Researcher: The target is adenylate kinase from Paenibacillaceae, and the binder is a 70-residue minibinder.

Target sequence: MIFVAGIHGVGKTSWCRERSTHVGIAHYSASTLIAQERNELFTLDKRVDQVEENQLLLLSAVRRICVSQRFLLDGHFCLVNKGNAVERVPYQTFADINPSGIILLKDDVCSIYDRLGARDAQHYDLSFLEKFQNAEMEYAQYVSGKLRCPFSIITPTSTFDLTGFVSECYKEGTL

Starting binder sequence: SAAERAIEEMRRRGFSEEQIRRLEDVFSDLDDDIADALYRILFRLLENSPGPEARREFALFYLIAVSARN

Here is the predicted structure of the unmutated complex.
């Protein structure tokens, strides 16, 4: 899979949805995957005795995603912990996921701030957002370097060649 | 409990105490019914998977769980 990262408000889920449609590959979002599967299961589940069947369907969906090769997974390298500090997702998580490529979306922090203000109550500091995005970018570079996978840093409005990047990630004899 | 069974299976599969602790920290932030469902899924995922596939499936579950906290 190709892991697409960027801090909250950068627009990575919208970017992935649009681009995956044009390229004809699947897209999953780590932040909404459980909610997406639960919504499908809830629309089918009318009785309590279906709880075990719903768990098996979700398990099958995760396993299907895990064995799939050509898809975008959007997510995060860093998160905000309970103390409002930036915390890295453990490297072993990404080593075990073993992405075929990594894309980092970044944007001007004022634009990110404005998007978050339009969606959420105001509680974001510009200097914190800059710190958070820098940490995300630095850790993405570190992880991609250790994994030796293709890596690109882009903006949401860039004319990025996703088709070419996908071909690089899955070419025979990947370097 | 579902948590105890899943964690016992993680230990049997050779997951580190650090991986277990980080998982417990994440799941403590979730609603109890969501955490219970995820522990049940994790147990079923671990009990029947070959080692390499179980590692990747766990890593995806962990990433999903930490992302859901946000």
């Amino acid at each position: 899979m190709i892991f697409v990262a960027g801090i909250h408000g950068v627009g990575k889920t919208s970017w992935c949805r649009e681009r995956s449609t044009h390229v004809g590959i699947a897209h999953y979002s780590a932040s909404t995957l459980i909610a997406q599967e639960r919504n499908e299961l809830f629309t089918l589940d009318k009785r309590v005795d279906q709880v075990e069947e719903n768990q098996l369907l979700l398990l099958s969906a995760v396993r299907r995603i895990c064995v799939s090769q050509r898809f975008l997974l959007d997510g995060h390298f860093c998160l905000v912990n309970k103390g409002n500090a930036v915390e890295r997702v453990p490297y072993q998580t990404f080593a075990d996921i073993n992405p075929s490529g990594i894309i980092l979306l970044k944007d001007d922090v004022c634009s990110i701030y404005d998007r978050l203000g339009a969606r959420d109550a105001q509680h974001y500091d510009l200097s914190f957002l800059e710190k958070f995005q820098n940490a995300e970018m630095e850790y993405a570079q570190y992880v991609s370097g250790k994994l030796r996978c293709p890596f690109s840093i882009i903006t949401p409005t860039s004319t990025f060649d996703l088709t070419g990047f996908v071909s690089e990630c899955y070419k025979e004899g990947t370097l | 409990s579902a948590a105890e069974r899943a964690i016992e299976e993680m230990r049997r599969r050779g997951f580190s105490e650090e991986q277990i602790r980080r998982l417990e920290d994440v799941f403590s932030d979730l609603d109890d019914d969501i955490a219970d469902a995820l522990y049940r899924i994790l147990f079923r995922l671990l009990e029947n998977s070959p080692g390499p596939e179980a590692r990747r499936e766990f890593a995806l579950f962990y990433l999903i769980a930490v992302s859901a906290r946000n």

Modeller: Every structure and every outcome discussed here is a computer estimate drawn from predicted interfaces; none has been measured, so whether any of these designs really binds is unknown.

Researcher: The first candidate carries R56L, in helix 4 of the binder. What happens when that arginine becomes leucine?

Modeller: The modelled interaction gets weaker, so the starting design remains the best design so far. R56 uses its side chain to hydrogen-bond to the backbone of the target's C66 and I97, and it also packs against C66, D96 and I97. L56 still packs on C66 and I97, but it has no polar group to replace those hydrogen bonds. Their loss probably accounts for the drop, though R44 of the binder also loses a salt bridge with the target's E52.

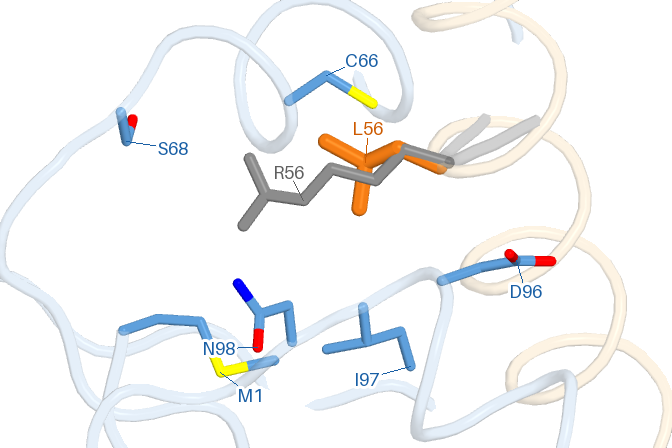
Close-up of R56L, with the old side chain in gray, the new one in orange and target residues, including C66, D96 and I97, in blue. Only one of the repeated predictions is pictured each time, with dashes for its possible hydrogen bonds; the text follows the consensus of the predictions, so the two can differ.

Researcher: What about R56I, a branched nonpolar residue at the same position?

Modeller: Again the modelled interaction weakens, and the best design so far is unchanged. I56 keeps only its packing on the target's C66. Like leucine, isoleucine cannot make the arginine's side-chain hydrogen bonds, which fits both results. Some contacts also disappear elsewhere: binder R40 no longer packs on Q55, R44 loses its salt bridge with E52, and L63 comes away from F3.

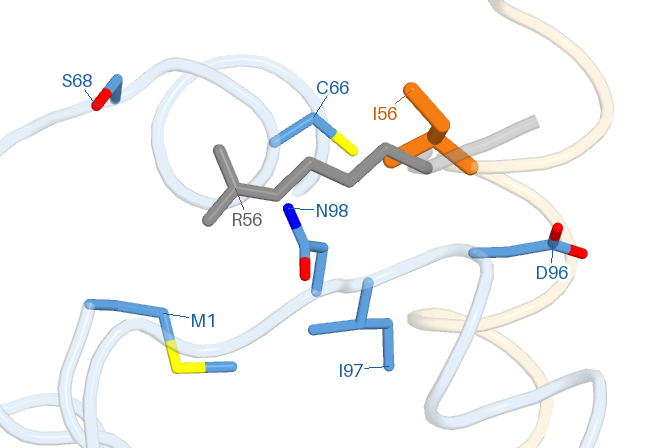
Close-up of R56I, with the target's C66, D96 and I97 among the residues drawn.

Researcher: Next is L60M, one turn further along helix 4.

Modeller: This one makes essentially no difference to the modelled interaction, and it is not carried forward. L60 rests on the target's C66 and I97. M60 keeps both and reaches I65 and L73 as well. Leucine and methionine are both nonpolar and similar in size, so the swap probably preserves the character of the contact. The additional neighbours bring no visible benefit.

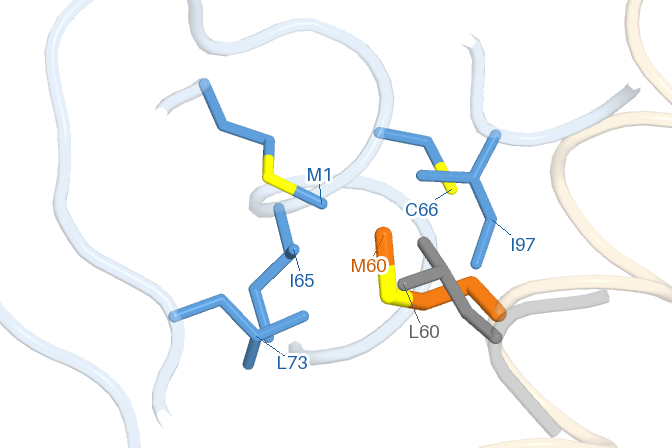
Close-up of L60M, showing the target's I65, C66, L73 and I97.

Researcher: And L63P, also in helix 4?

Modeller: The modelled interaction becomes much weaker, and the best design so far stays in place. L63 packs against the target's F3 and I97. With P63, the prediction no longer settles on a reliable arrangement of the two proteins, so there are no new contacts worth interpreting. Proline fits poorly within a helix, and a disturbed helix 4 is a likely reason, since much of the interface depends on it.

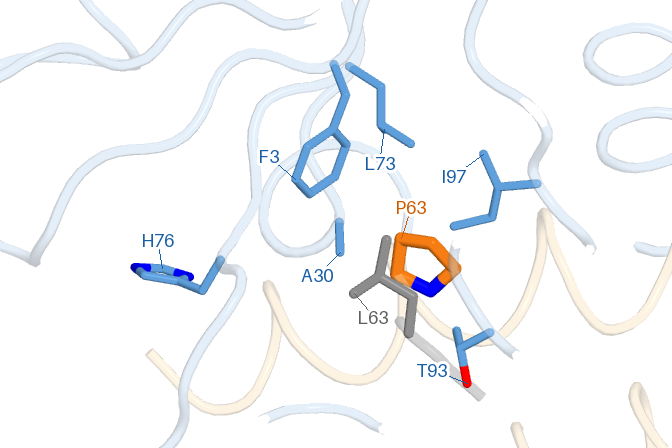
Close-up of L63P, with the target's F3, T93 and I97 among the residues drawn.

Researcher: The next candidate has N48S, near the end of helix 3. How does it compare?

Modeller: It comes out level with the best design so far, which is kept. N48 only grazes the target's R63, whereas S48 forms a hydrogen bond to it. Meanwhile, binder I41 loses its packing on L59. One contact is gained and another lost, which may be why the overall prediction hardly moves.

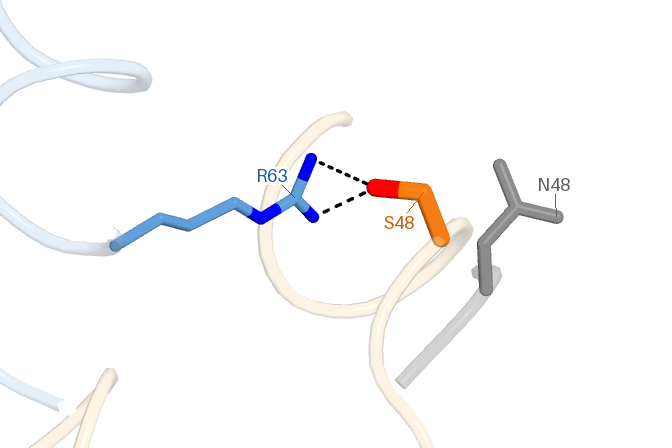
Close-up of N48S, showing the target's R63.

Researcher: Now I64T in helix 4, where a nonpolar side chain gives way to a smaller one with a hydroxyl.

Modeller: No real change in the modelled interaction, so this substitution is left out too. I64 packs on the target's L33 and I34; T64 makes only slight contact with A30 and L33. That looks like a loss, yet the prediction doesn't register one. The contacts don't explain why.

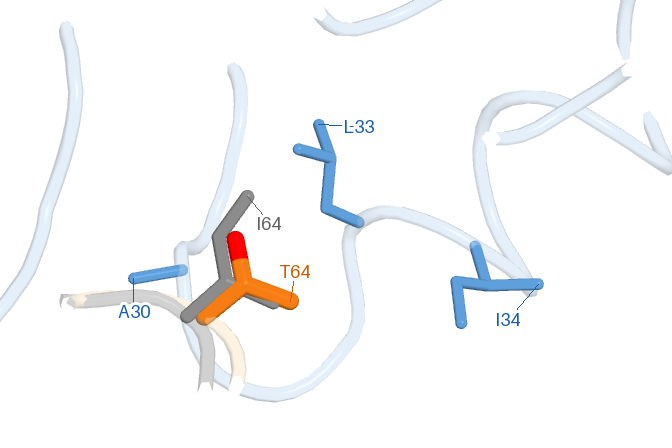
Close-up of I64T, showing the target's A30, L33 and I34.

Researcher: A68D puts a negative charge towards the end of helix 4. What does that do?

Modeller: The modelled interaction holds steady, and the best design so far stands. Both A68 and D68 lie at the fringe of the target's S31 without settling against it, so the new charge finds no partner. Elsewhere, binder I64 gains packing on L58, while R40 loses its packing on Q55, and the salt bridges from R44 to E52 and from E57 to R63 vanish. Why those losses carry no visible penalty is unclear.

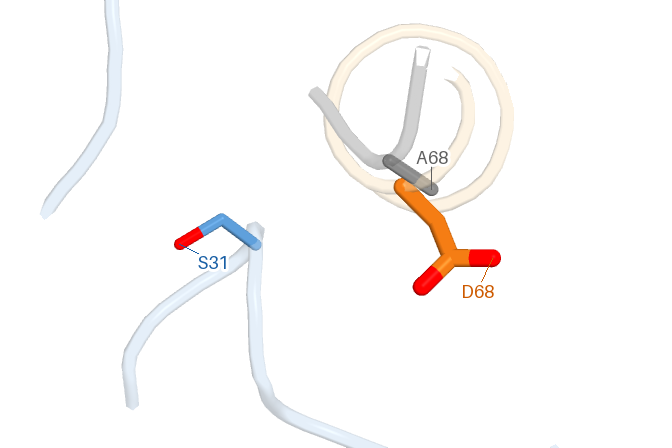
Close-up of A68D, showing the target's S31.

Researcher: Then E57L, again in helix 4, trading an acid for a nonpolar residue.

Modeller: Here the modelled interaction gets stronger, and this candidate becomes the best design so far. E57 makes a salt bridge with the target's R63 and packs on C66. L57 gives up the salt bridge but packs on V62, R63 and C66. A nonpolar side chain probably suits V62 and C66 better than an acid does. Nearby, binder R44 now packs on L59 and L45 on V62, while N70 packs on L79.

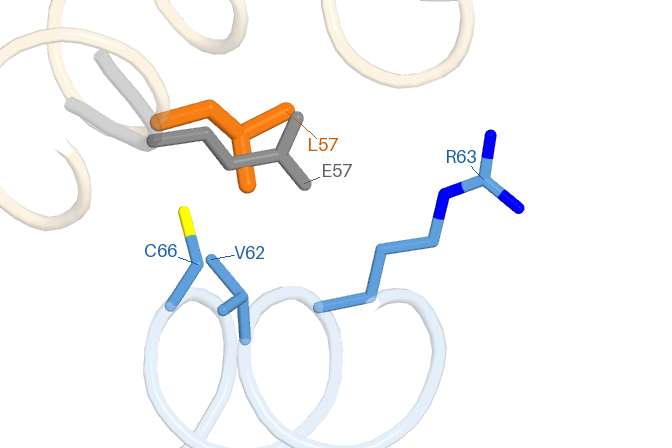
Close-up of E57L, showing the target's V62, R63 and C66.

Researcher: With L57 in place, the next substitution is N48G. Does removing that side chain matter?

Modeller: Hardly at all: the modelled interaction is about as strong as before, and N48 stays. Both N48 and G48 merely skim the target's R63. Since the asparagine side chain contributes little contact here, there is probably little to lose by removing it.

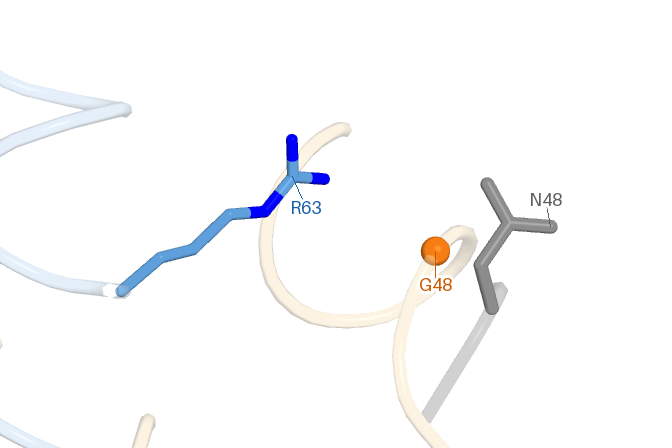
Close-up of N48G, showing the target's R63.

Researcher: What about L38M, in helix 3?

Modeller: Nothing much shifts in the modelled interaction, and the best design so far keeps L38. The leucine lies at the margin of the target's I34 and L58; M38 has only a light touch on I34. Exchanging one nonpolar side chain for another of similar size, at a spot with so little contact, plausibly has little effect.

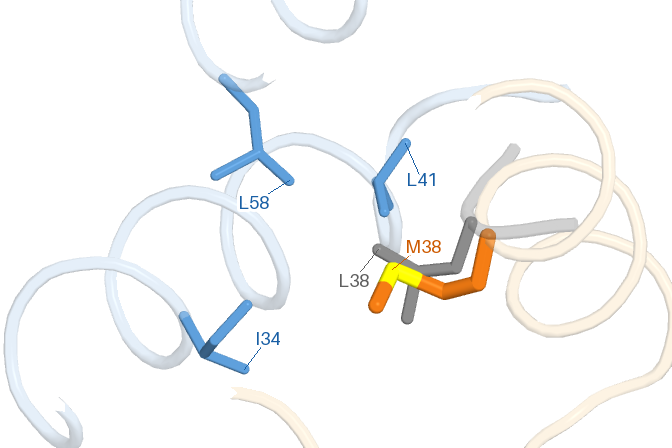
Close-up of L38M, showing the target's I34, L41 and L58.

Researcher: Moving to helix 2, the next candidate has R22Y.

Modeller: The modelled interaction is far weaker, so R22 is retained. R22 forms a salt bridge with the target's E87 and packs on P90. Y22 still packs on both residues, but it carries no positive charge to pair with E87, a likely cause of the decline. Binder D25 also ends up near E87, like charge facing like, and R44 loses a backbone hydrogen bond to R63. A new salt bridge between binder R55 and the target's D96 doesn't make up for this.

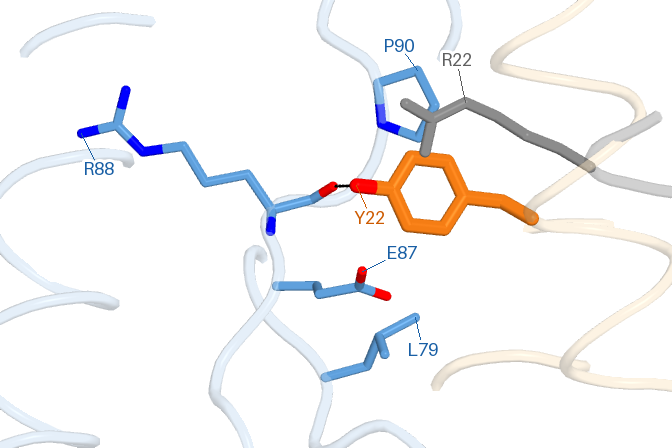
Close-up of R22Y, showing the target's L79, E87, R88 and P90.

Researcher: And R22F, the aromatic ring without the hydroxyl?

Modeller: That also weakens the modelled interaction, though less severely than tyrosine, and the best design so far is unchanged. F22 packs on the target's L79, R88, V89 and P90, more neighbours than R22 packs on. Even so, the salt bridge with E87 is gone, as it is with tyrosine, and that shared loss of charge pairing is the likeliest reason for both results. Binder Q19 gains a hydrogen bond to D96 and packing on Q92, without rescuing the prediction.

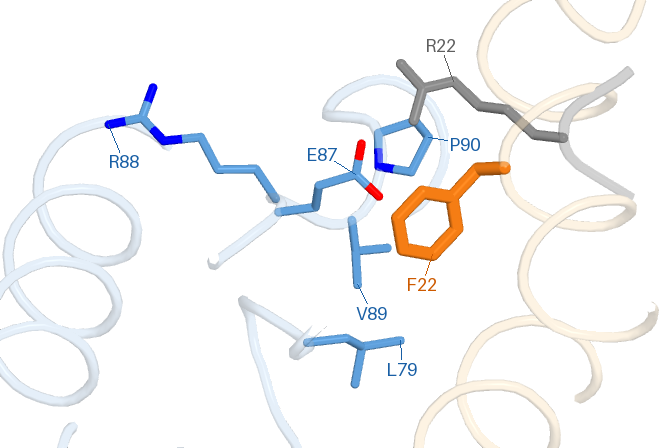
Close-up of R22F, showing the target's L79, E87, R88, V89 and P90.

Researcher: Back in helix 4, I64K places a long, charged side chain where isoleucine sits.

Modeller: The modelled interaction drops sharply, and I64 stays. In the best design so far, I64 packs on the target's A30, L33 and I34. K64 keeps only A30 and adds a side-chain hydrogen bond to the backbone of S31, while the whole binder shifts in its predicted position. A positive charge is probably a poor match for this nonpolar patch; threonine, which is uncharged, causes no such fall at the same position.

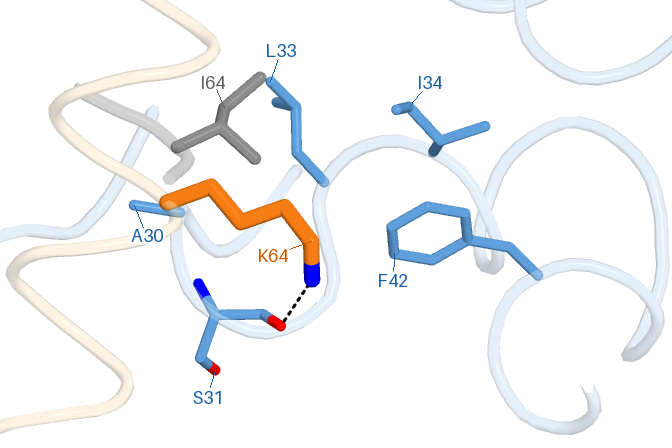
Close-up of I64K, with the target's A30, S31, L33 and I34 among the residues drawn.

Researcher: Now A37R in helix 3, a small residue replaced by a large, positively charged one.

Modeller: The modelled interaction becomes much stronger, and this candidate is the new best design so far, carrying E57L and A37R together. A37 does little more than brush the target's Q55. R37 forms a salt bridge with the target's E37, packs on E37, L41 and L56, and hydrogen-bonds through its side chain to the backbone of Q55. Its length and positive charge probably suit this acidic edge. Binder D33 and I41 gain packing nearby, while a few contacts drop out, including L57 on R63.

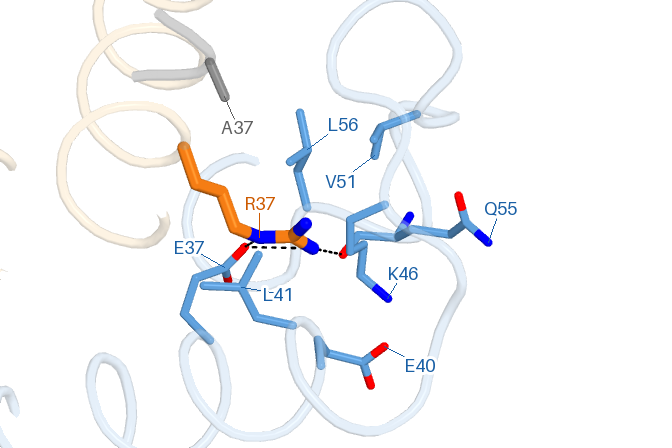
Close-up of A37R, with the target's E37, L41, Q55 and L56 among the residues drawn.

Researcher: And Q19E, in helix 2?

Modeller: The modelled interaction stays where it was, so Q19 is kept. Neither Q19 nor E19 has a lasting contact with the target, which fits the flat result. Binder R55 does gain a salt bridge with the target's D96, but it brings no evident improvement.

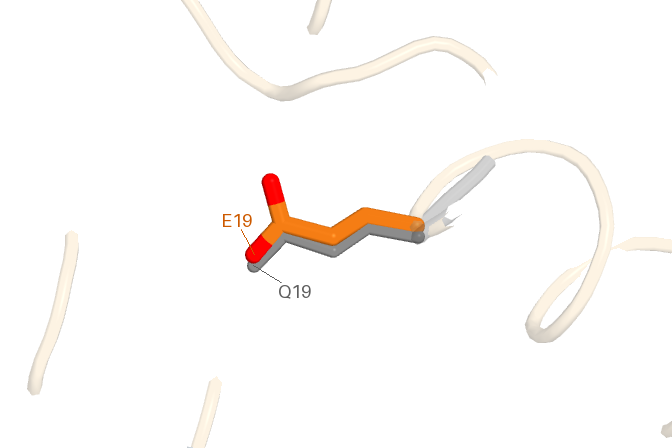
Close-up of Q19E, where no target residue lies close enough to be drawn.

Researcher: Which design is the overall best, then?

Modeller: The one combining E57L and A37R, whose modelled interaction is far stronger than the starting design's.

Final binder sequence: SAAERAIEEMRRRGFSEEQIRRLEDVFSDLDDDIADRLYRILFRLLENSPGPEARRLFALFYLIAVSARN

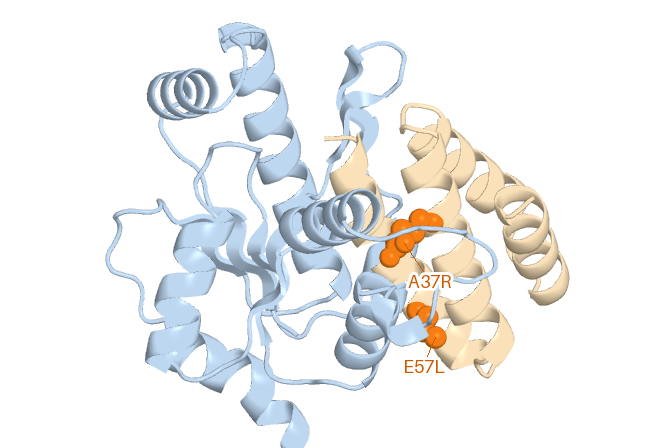
The whole final complex, with the target in pale blue, the binder in pale orange and the side chains that differ from the start as orange spheres.

Researcher: What does this target seem to want from a binder?

Modeller: The predictions favor a largely nonpolar helix 4, with charged side chains placed where the target offers a partner. L57 packs on the target's V62 and C66, L60 on I65, C66 and I97, and L63 on F3, F94 and I97. At position 60, methionine serves about as well as leucine. I64 faces A30, L33, I34 and L58; threonine is tolerated there, but lysine is strongly disfavored.

Researcher: And where do the charges belong?

Modeller: Arginine is favored at three binder positions. R22 pairs with the target's E87, and neither aromatic replacement makes up for it. R37 pairs with the target's E37 and also reaches the backbone of Q55. R56 hydrogen-bonds to the backbone of C66 and I97, which leucine and isoleucine cannot do. But a salt bridge isn't always worth keeping: E57 has one with R63, and leucine is still predicted to do better.

Researcher: What should a designer avoid?

Modeller: Proline at position 63, charge against the nonpolar patch around L33 and I34, and the loss of an arginine that has a clear partner. Positions 19, 38, 48 and 68 look forgiving of the few substitutions tried, so they seem less promising places to seek large gains. Counting contacts is not enough either: phenylalanine at 22 packs on more of the target than arginine does, yet the predictions favor arginine.